The target is a transposase from Salinispora.

Target sequence: MATHARPRLGLSTVQLCNRMILSARRIITEHWPRVDRCPICGSGWPCPPTETAYDYLATVGQGNWVPPQRAGSRR

Starting nanobody (VHH), numbered sequentially along the chain: DVQLVESGGGVVQPGGSLRLSCVASGYTLSSYSMGWYRQAPGKEREKVAHIFRGGGTTYADSAKGRFTISRDESKNTVYLQMNSLRPEDTAAYYCRALDSSTREDYWGQGTLVTVSS

Predicted structure:
């Protein structure tokens, strides 16, 4: 069901924005400190990828998003 | 060099409110992401709130819903509005400025908040 004028992976503007939001959220989640440092960058929070992701989310009105804290799952 | 001066700490009763201020000099706040941290006696310094250059904010679970971080670029000042204060909020509160490009990290000298009956 692919179209040549608009390949399935060539998403609409809205779909691209949603993909960028999800990517920014994934970066924030993956770089969230486990003890005291980013597990990927090794730097203190917020690391450069985290800051870039939050700056993007602010442009789409989602700059206050935080990863879900699994309060029940930490048990 | 960036210099940060905190003020607004004091002694309040449980349930009270305080507004902390952090005045920056040397550079405009729009170049930095900013945060508030606190340290109670015998404990490690912990994040309370952070405000990113784009205006996004994050809060520690203990502060969410009670504290609000904001900034006023015209006064080069970052605020922490603290409502519904509890004895466990007693700590020295420190302002932090982070330059994402250089990774230079600046800290104020702190302002003491005591929540006691």
């Amino acid at each position: 069901m692919a179209t040549h004028a608009r390949p399935r992976l060539g998403l609409s503007t809205v779909q691209l924005c949603n993909r960028m939001i999800l990517s920014a959220r994934r970066i924030i989640t993956e770089h969230w400190p486990r003890v005291d440092r980013c597990p990927i960058c090794g730097s203190g929070w917020p690391c450069p990828p985290t800051e870039t992701a939050y700056d993007y989310l602010a442009t789409v009105g989602q700059g206050n998003w935080v990863p879900p804290q699994r309060a029940g799952s930490r048990r | 060099d960036v210099q940060l001066v905190e003020s607004g700490g004091g002694v309040v009763q449980p349930g009270g409110s305080l507004r902390l201020s952090c005045v920056a000099s040397g550079y405009t706040l729009s170049s930095y992401s900013m945060g508030w941290y606190r340290q109670a006696p015998g404990k490690e310094r912990e994040k309370v709130a952070h405000i990113f250059r784009g205006g996004g904010t994050t809060y520690a679970d203990s502060a969410k819903g009670r504290f609000t971080i904001s900034r006023d670029e015209s006064k080069n000042t970052v605020y922490l509005q603290m409502n519904s204060l509890r004895p466990e909020d007693t700590a020295a509160y420190y302002c932090r400025a982070l330059d994402s490009s250089t990774r230079e990290d600046y800290w104020g000298q702190g302002t003491l908040v005591t929540v006691s009956s």

All structures and binding outcomes here are computed predictions, not measurements.

## Round 1: Thr57 to Tyr

With the starting nanobody as the baseline, Thr57 to Tyr in CDR2 sharply lowers predicted affinity. Thr57 pairs its backbone with that of the target's Gly63 and hydrogen-bonds to the neighbouring Asn64. Tyrosine keeps the backbone bonds but trades the side-chain bond for packing against Asn64, while the binder's Arg103 picks up a contact with the target's Cys47. The lost bond may contribute, though it hardly explains so large a drop.

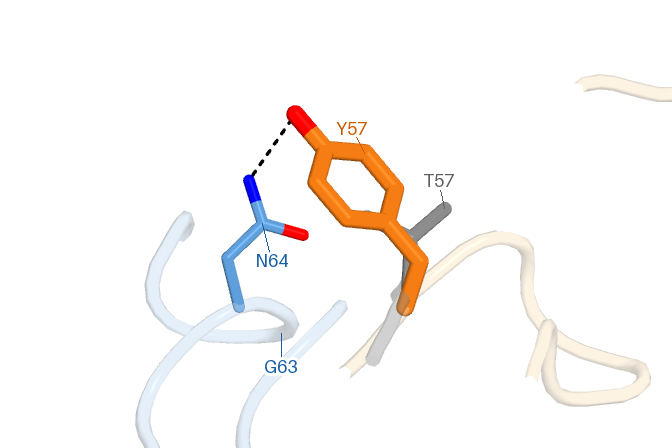
Thr57 to Tyr, with the old side chain in gray, the new one in orange and the target's Gly63 and Asn64 in blue. Each close-up shows one of several predicted models, with close polar atoms joined by dashes; the text counts only contacts that most of the models share.

## Round 2: Ser100 to Glu

If Ser100 in CDR3 becomes Glu, affinity is expected to fall steeply. The serine lies against the target's Glu51 and hydrogen-bonds to it, whereas the variant has no reliably predicted binding position. A longer, negatively charged side chain beside that carboxylate probably brings both repulsion and crowding.

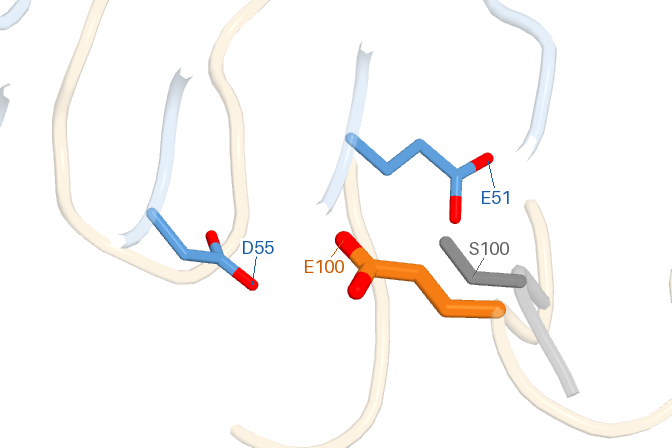
Ser100 to Glu, shown with the target's Glu51 and Asp55.

## Round 3: Ser33 to Gly

Introduced into CDR1, Ser33 to Gly severely impairs predicted binding. Ser33 also hydrogen-bonds to the target's Glu51, and without it the complex cannot be modelled with confidence. Glycine both removes the hydroxyl and loosens the backbone, and either could be responsible.

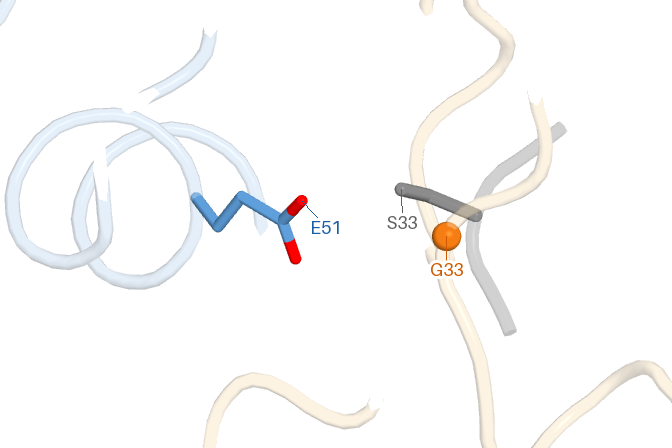
Ser33 to Gly, shown with the target's Glu51.

## Round 4: Ser100 to Tyr

For Ser100 to Tyr, the computed consequence is a large loss of binding. In place of the serine's hydrogen bond and close fit to the target's Glu51, we get no dependable arrangement of the two chains. Tyrosine is neutral and still carries a hydroxyl, so taken with the glutamate result, this suggests there is little room here.

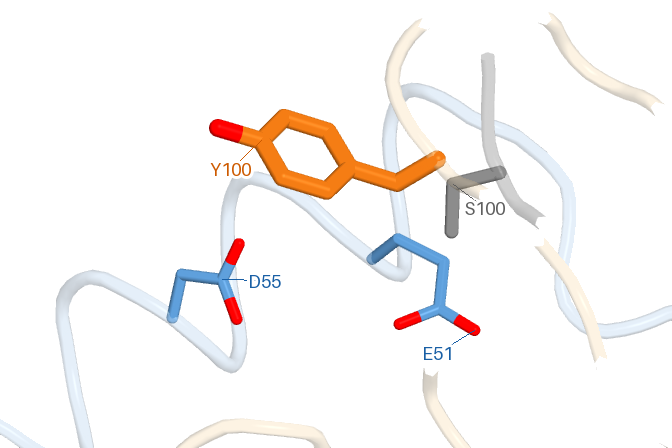
Ser100 to Tyr, shown with the target's Glu51 and Asp55.

## Round 5: Thr58 to Ile

Relative to the still unchanged starting sequence, Thr58 to Ile in CDR2 raises predicted affinity. Threonine rests against the target's Tyr54 and Val66, and isoleucine keeps both while reaching Trp45 and Asn64 as well. The binder's Arg103 also gains contact with the target's Cys47. The patch facing position 58 is largely aromatic and aliphatic, so it plausibly prefers hydrocarbon to a hydroxyl. This variant becomes the parent sequence.

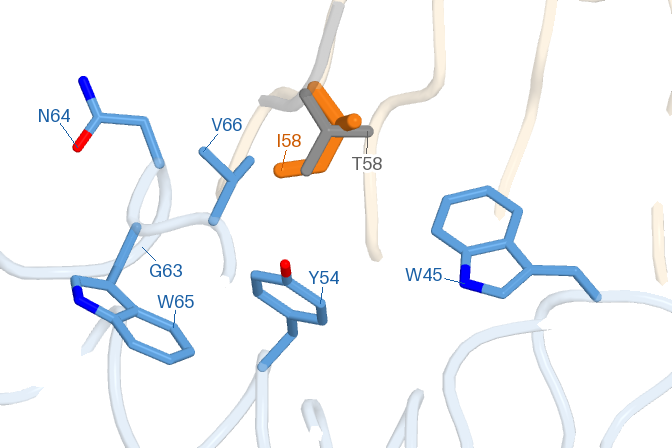
Thr58 to Ile among target residues including Trp45, Tyr54, Asn64 and Val66.

## Round 6: Thr57 to Tyr beside Ile58

When Thr57 to Tyr is made in the new parent sequence, affinity is predicted to decrease. Threonine's backbone bond to the target's Gly63 gives way to a backbone bond and packing at Asn64. Elsewhere, the binder's framework residues Tyr37 and Glu44 meet the target around Val35, but its Ser33 and Phe52 let go of the target's Glu51, and its Gly54 loses a bond to the target's Asp55. The nanobody seems to shift, exchanging central contacts for peripheral ones. The substitution is not kept.

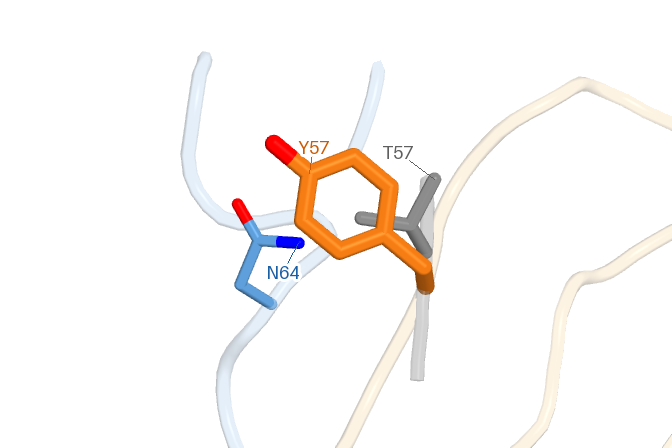
Thr57 to Tyr, shown with the target's Asn64.

## Round 7: Arg96 to Ile

Placed in CDR3, Arg96 to Ile greatly weakens modelled binding. Arginine hydrogen-bonds to the backbone of the target's Trp45, while isoleucine, shorter and without a side-chain donor, makes no lasting contact. The binder's His50, Gly54 and Thr57 also lose contacts with the target's Trp45, Asp55 and Gly63, respectively. Arg96 may therefore help hold the whole interface in register.

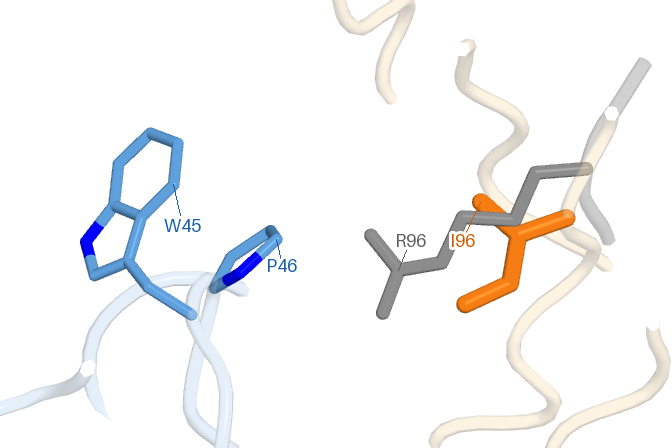
Arg96 to Ile, shown with the target's Trp45 and Pro46.

## Round 8: Gly54 to Leu

The predicted result of Gly54 to Leu in CDR2 is a gain in binding. The backbone hydrogen bond to the target's Asp55 survives, and the new side chain lies against that same helical residue. Leucine beside an aspartate may look odd, but it can cover the nonpolar part of the residue, and that added surface is the likely benefit. Leu54 joins Ile58 in the parent sequence.

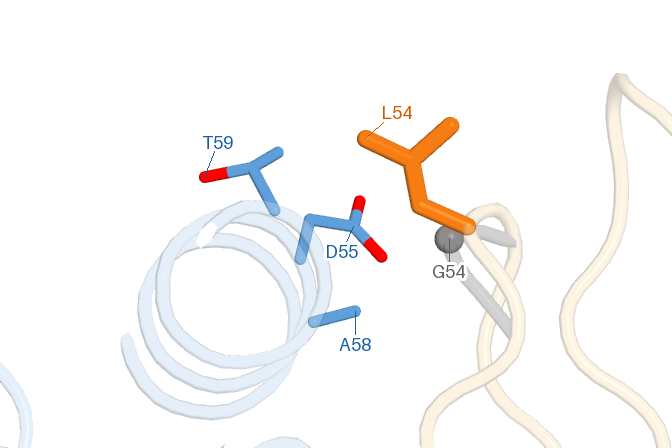
Gly54 to Leu, shown with the target's Asp55, Ala58 and Thr59.

## Round 9: Substitutions at 57, 58, 100 and 103

Against the parent sequence, the combination of Thr57 to Tyr, Ile58 to Val, Ser100 to Ala and Arg103 to Glu raises predicted affinity. In CDR2, Tyr57 keeps the backbone pairing with the target's Gly63 and adds both a hydrogen bond and packing at Asn64. Val58 touches the target's Trp45, Tyr54 and Val66, as isoleucine does in the parent sequence.

In CDR3, Ala100 replaces serine's bond to the target's Glu51 with a backbone one and nestles against Cys47 and Pro48. Glu103 makes no persistent contact, giving up arginine's bond to the target's Pro46 backbone, its packing against Pro48 and the salt bridge it has by now with Glu51. Meanwhile the binder's Leu98 meets Glu51, and its Asp99 sits close to that like charge.

Closer packing at 57 and 100 may outweigh the losses, but no substitution can be credited individually, particularly as Tyr57 alone was unfavourable in both earlier settings. All four are carried forward.

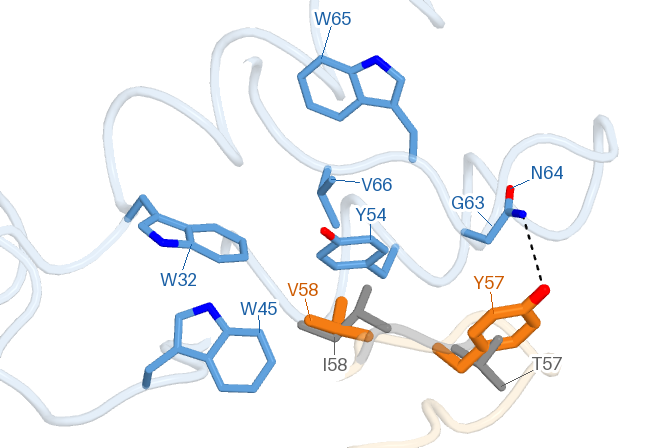
Ile58 to Val and Thr57 to Tyr, with target residues including Trp45, Tyr54, Gly63, Asn64 and Val66.

## Round 10: Asp99 to Asn

With Asp99 to Asn in CDR3, affinity is expected to stay about where it is. The amide removes a negative charge near the target's Glu51 and only grazes that residue, while the binder's Arg53 gains packing against it. Relieving repulsion ought to help, so this one is presumably mild. The parent sequence keeps Asp99.

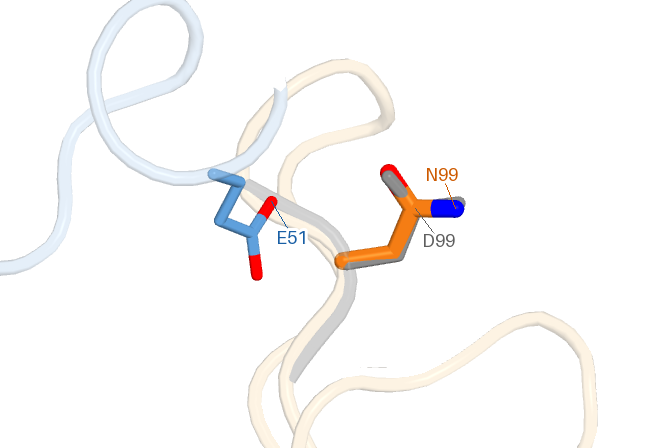
Asp99 to Asn, shown with the target's Glu51.

## Round 11: Substitutions at 52, 98, 99 and 101

Introduced together, Phe52 to Gln in CDR2 and Leu98 to Met, Asp99 to Asn and Ser101 to Gly in CDR3 badly impair predicted binding. In the parent sequence, Phe52 spans the target's Trp45, Pro46, Glu51 and Tyr54, Leu98 touches its Pro46 and Glu51, and Ser101 rests on its Pro48. The variant yields no trustworthy complex to compare. Asn99 was neutral alone, and losing the aromatic ring is a natural suspect, but the effects cannot be separated here.

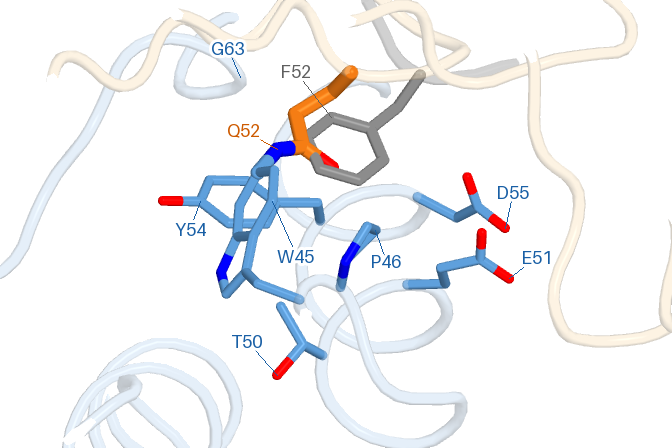
Phe52 to Gln, with target residues including Trp45, Pro46, Glu51 and Tyr54.

## Round 12: Leu54 to Tyr

For Leu54 to Tyr, the modelled outcome is a heavy loss of binding. Leucine provides a backbone bond and packing at the target's Asp55, but with tyrosine the nanobody's placement becomes uncertain. The broad, rigid ring may not fit against the target helix.

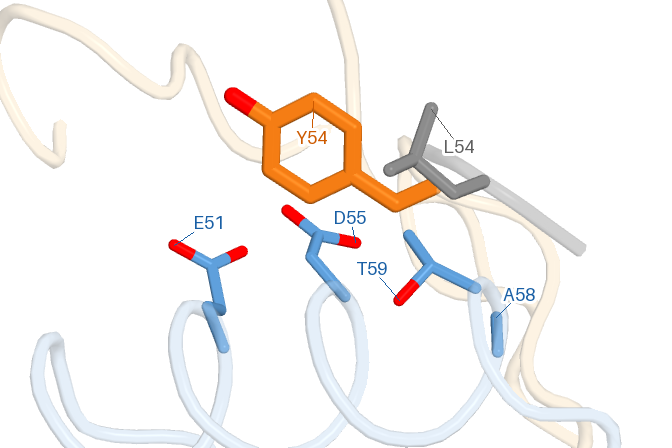
Leu54 to Tyr, laid onto the parent sequence's pose, with the target's Glu51, Asp55, Ala58 and Thr59.

## Round 13: Leu54 to Pro

Compared with the parent sequence, Leu54 to Pro lowers predicted affinity drastically. Again no convincing complex emerges. Proline lacks an amide hydrogen and restricts the loop's geometry, so it probably disrupts the backbone bond to the target's Asp55 that both glycine and leucine make.

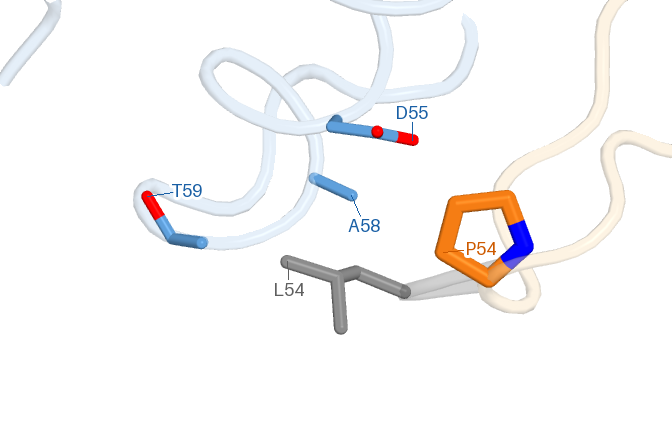
Leu54 to Pro, shown with the target's Asp55, Ala58 and Thr59.

## Round 14: Leu54 to Lys

If Leu54 becomes Lys, predicted affinity hardly moves. Lysine retains the backbone bond and the packing at the target's Asp55, and no salt bridge appears despite the opposite charges. Its methylene chain seems simply to stand in for leucine, which stays in the parent sequence.

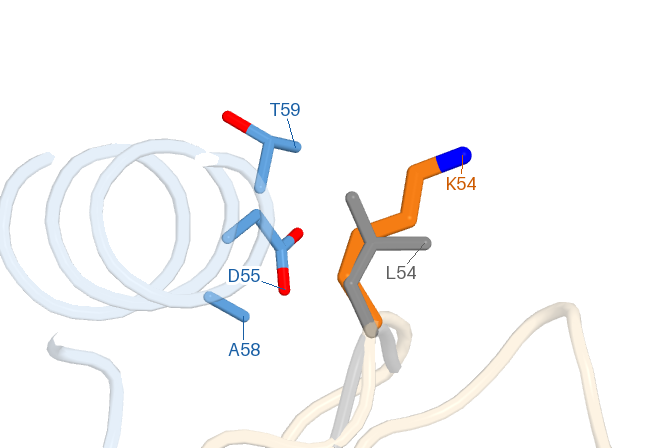
Leu54 to Lys, shown with the target's Asp55, Ala58 and Thr59.

## Round 15: Phe52 to Arg

In this binder, Phe52 to Arg strongly impairs computed binding. The ring's contacts with the target's Trp45, Pro46, Glu51 and Tyr54 give way to an ill-defined complex. Although acidic target residues are nearby, the site appears to need a nonpolar ring and to tolerate a partly buried charge poorly.

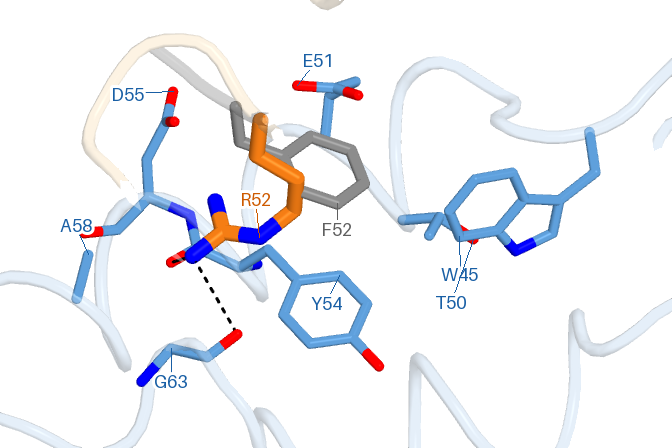
Phe52 to Arg, with target residues including Trp45, Glu51, Tyr54 and Asp55.

## Round 16: Phe52 to Ile

The predicted consequence of Phe52 to Ile is a large loss of binding. Isoleucine touches the same target residues as phenylalanine, yet the binder's His50 leaves the target's Pro46, and its Arg53 and Leu54 lose their backbone bonds to the target's Asp55. New packing by the binder's Ser33, Tyr37 and Arg53 does not compensate. Hydrophobicity alone seems insufficient, and the flat ring may be what seats CDR2.

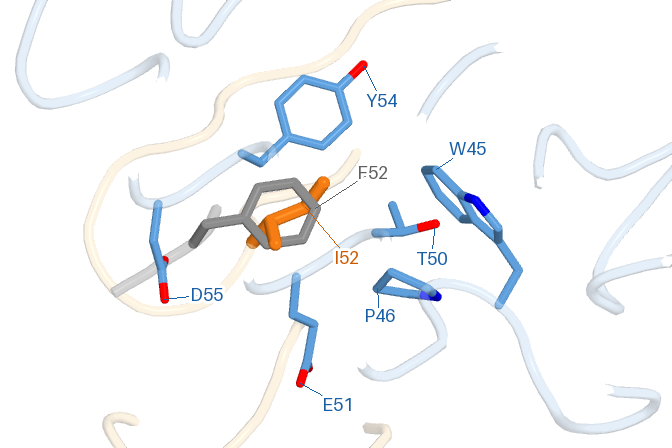
Phe52 to Ile, with target residues including Trp45, Pro46, Glu51 and Tyr54.

## Round 17: Leu54 to Gly

Taking the parent sequence as the baseline, Leu54 to Gly lowers predicted affinity. Glycine keeps its backbone bond to the target's Asp55, but the packing disappears, as does the backbone bond from the binder's Arg53 to that aspartate. This mirrors round 8 and suggests that a side chain here both adds contact and steadies its neighbour.

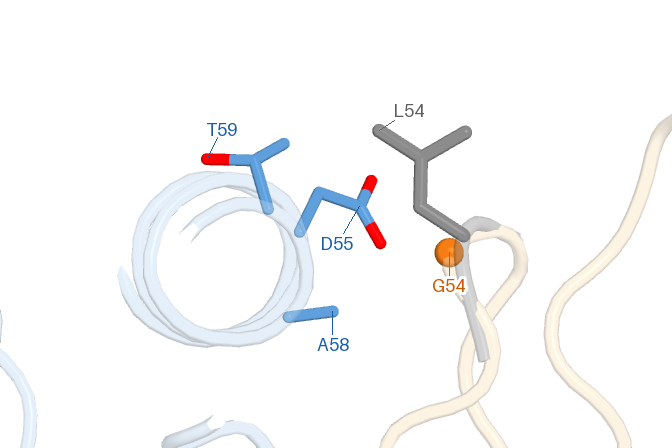
Leu54 to Gly, shown with the target's Asp55, Ala58 and Thr59.

## The final design and what the target asks for

The best design is the one from round 9, which is predicted to bind far better than the starting nanobody. Its net substitutions are Gly54 to Leu, Thr57 to Tyr, Thr58 to Val, Ser100 to Ala and Arg103 to Glu, and its interface is modelled with confidence.

Final sequence: DVQLVESGGGVVQPGGSLRLSCVASGYTLSSYSMGWYRQAPGKEREKVAHIFRLGGYVYADSAKGRFTISRDESKNTVYLQMNSLRPEDTAAYYCRALDASTEEDYWGQGTLVTVSS

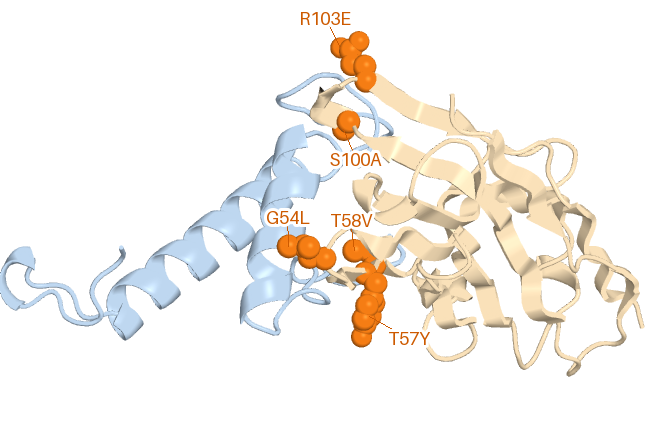
The whole final complex, with the target in pale blue, the binder in pale orange and the side chains that differ from the start as orange spheres.

The predictions favour a binder that covers the target's Trp45, Pro46, Tyr54 and Val66 with well-shaped nonpolar side chains. That means a phenylalanine ring at binder position 52 and a branched aliphatic residue, isoleucine or valine, at 58. The binder's Lys47, His50 and Leu98 also line this surface, though none is varied on its own.

Around that patch, they favour preserving the polar anchors: the binder's Ser33 to the target's Glu51, its Arg96 to the target's Trp45 backbone, and the CDR2 backbone to the target's Asp55 and Gly63. The binder's Arg53, never substituted, forms salt bridges with both of those acidic residues. Binder position 54 does best with an aliphatic stretch, as in leucine or lysine, and position 100 with something as small as serine or alanine. Tyrosine at 57 is supported only alongside the other round 9 substitutions, while aspartate and asparagine serve about equally at 99.

The predictions argue against arginine or isoleucine at binder position 52, against tyrosine, proline or, less severely, glycine at 54, against glutamate or tyrosine at 100, and against stripping the hydrogen-bonding side chains from 33 and 96.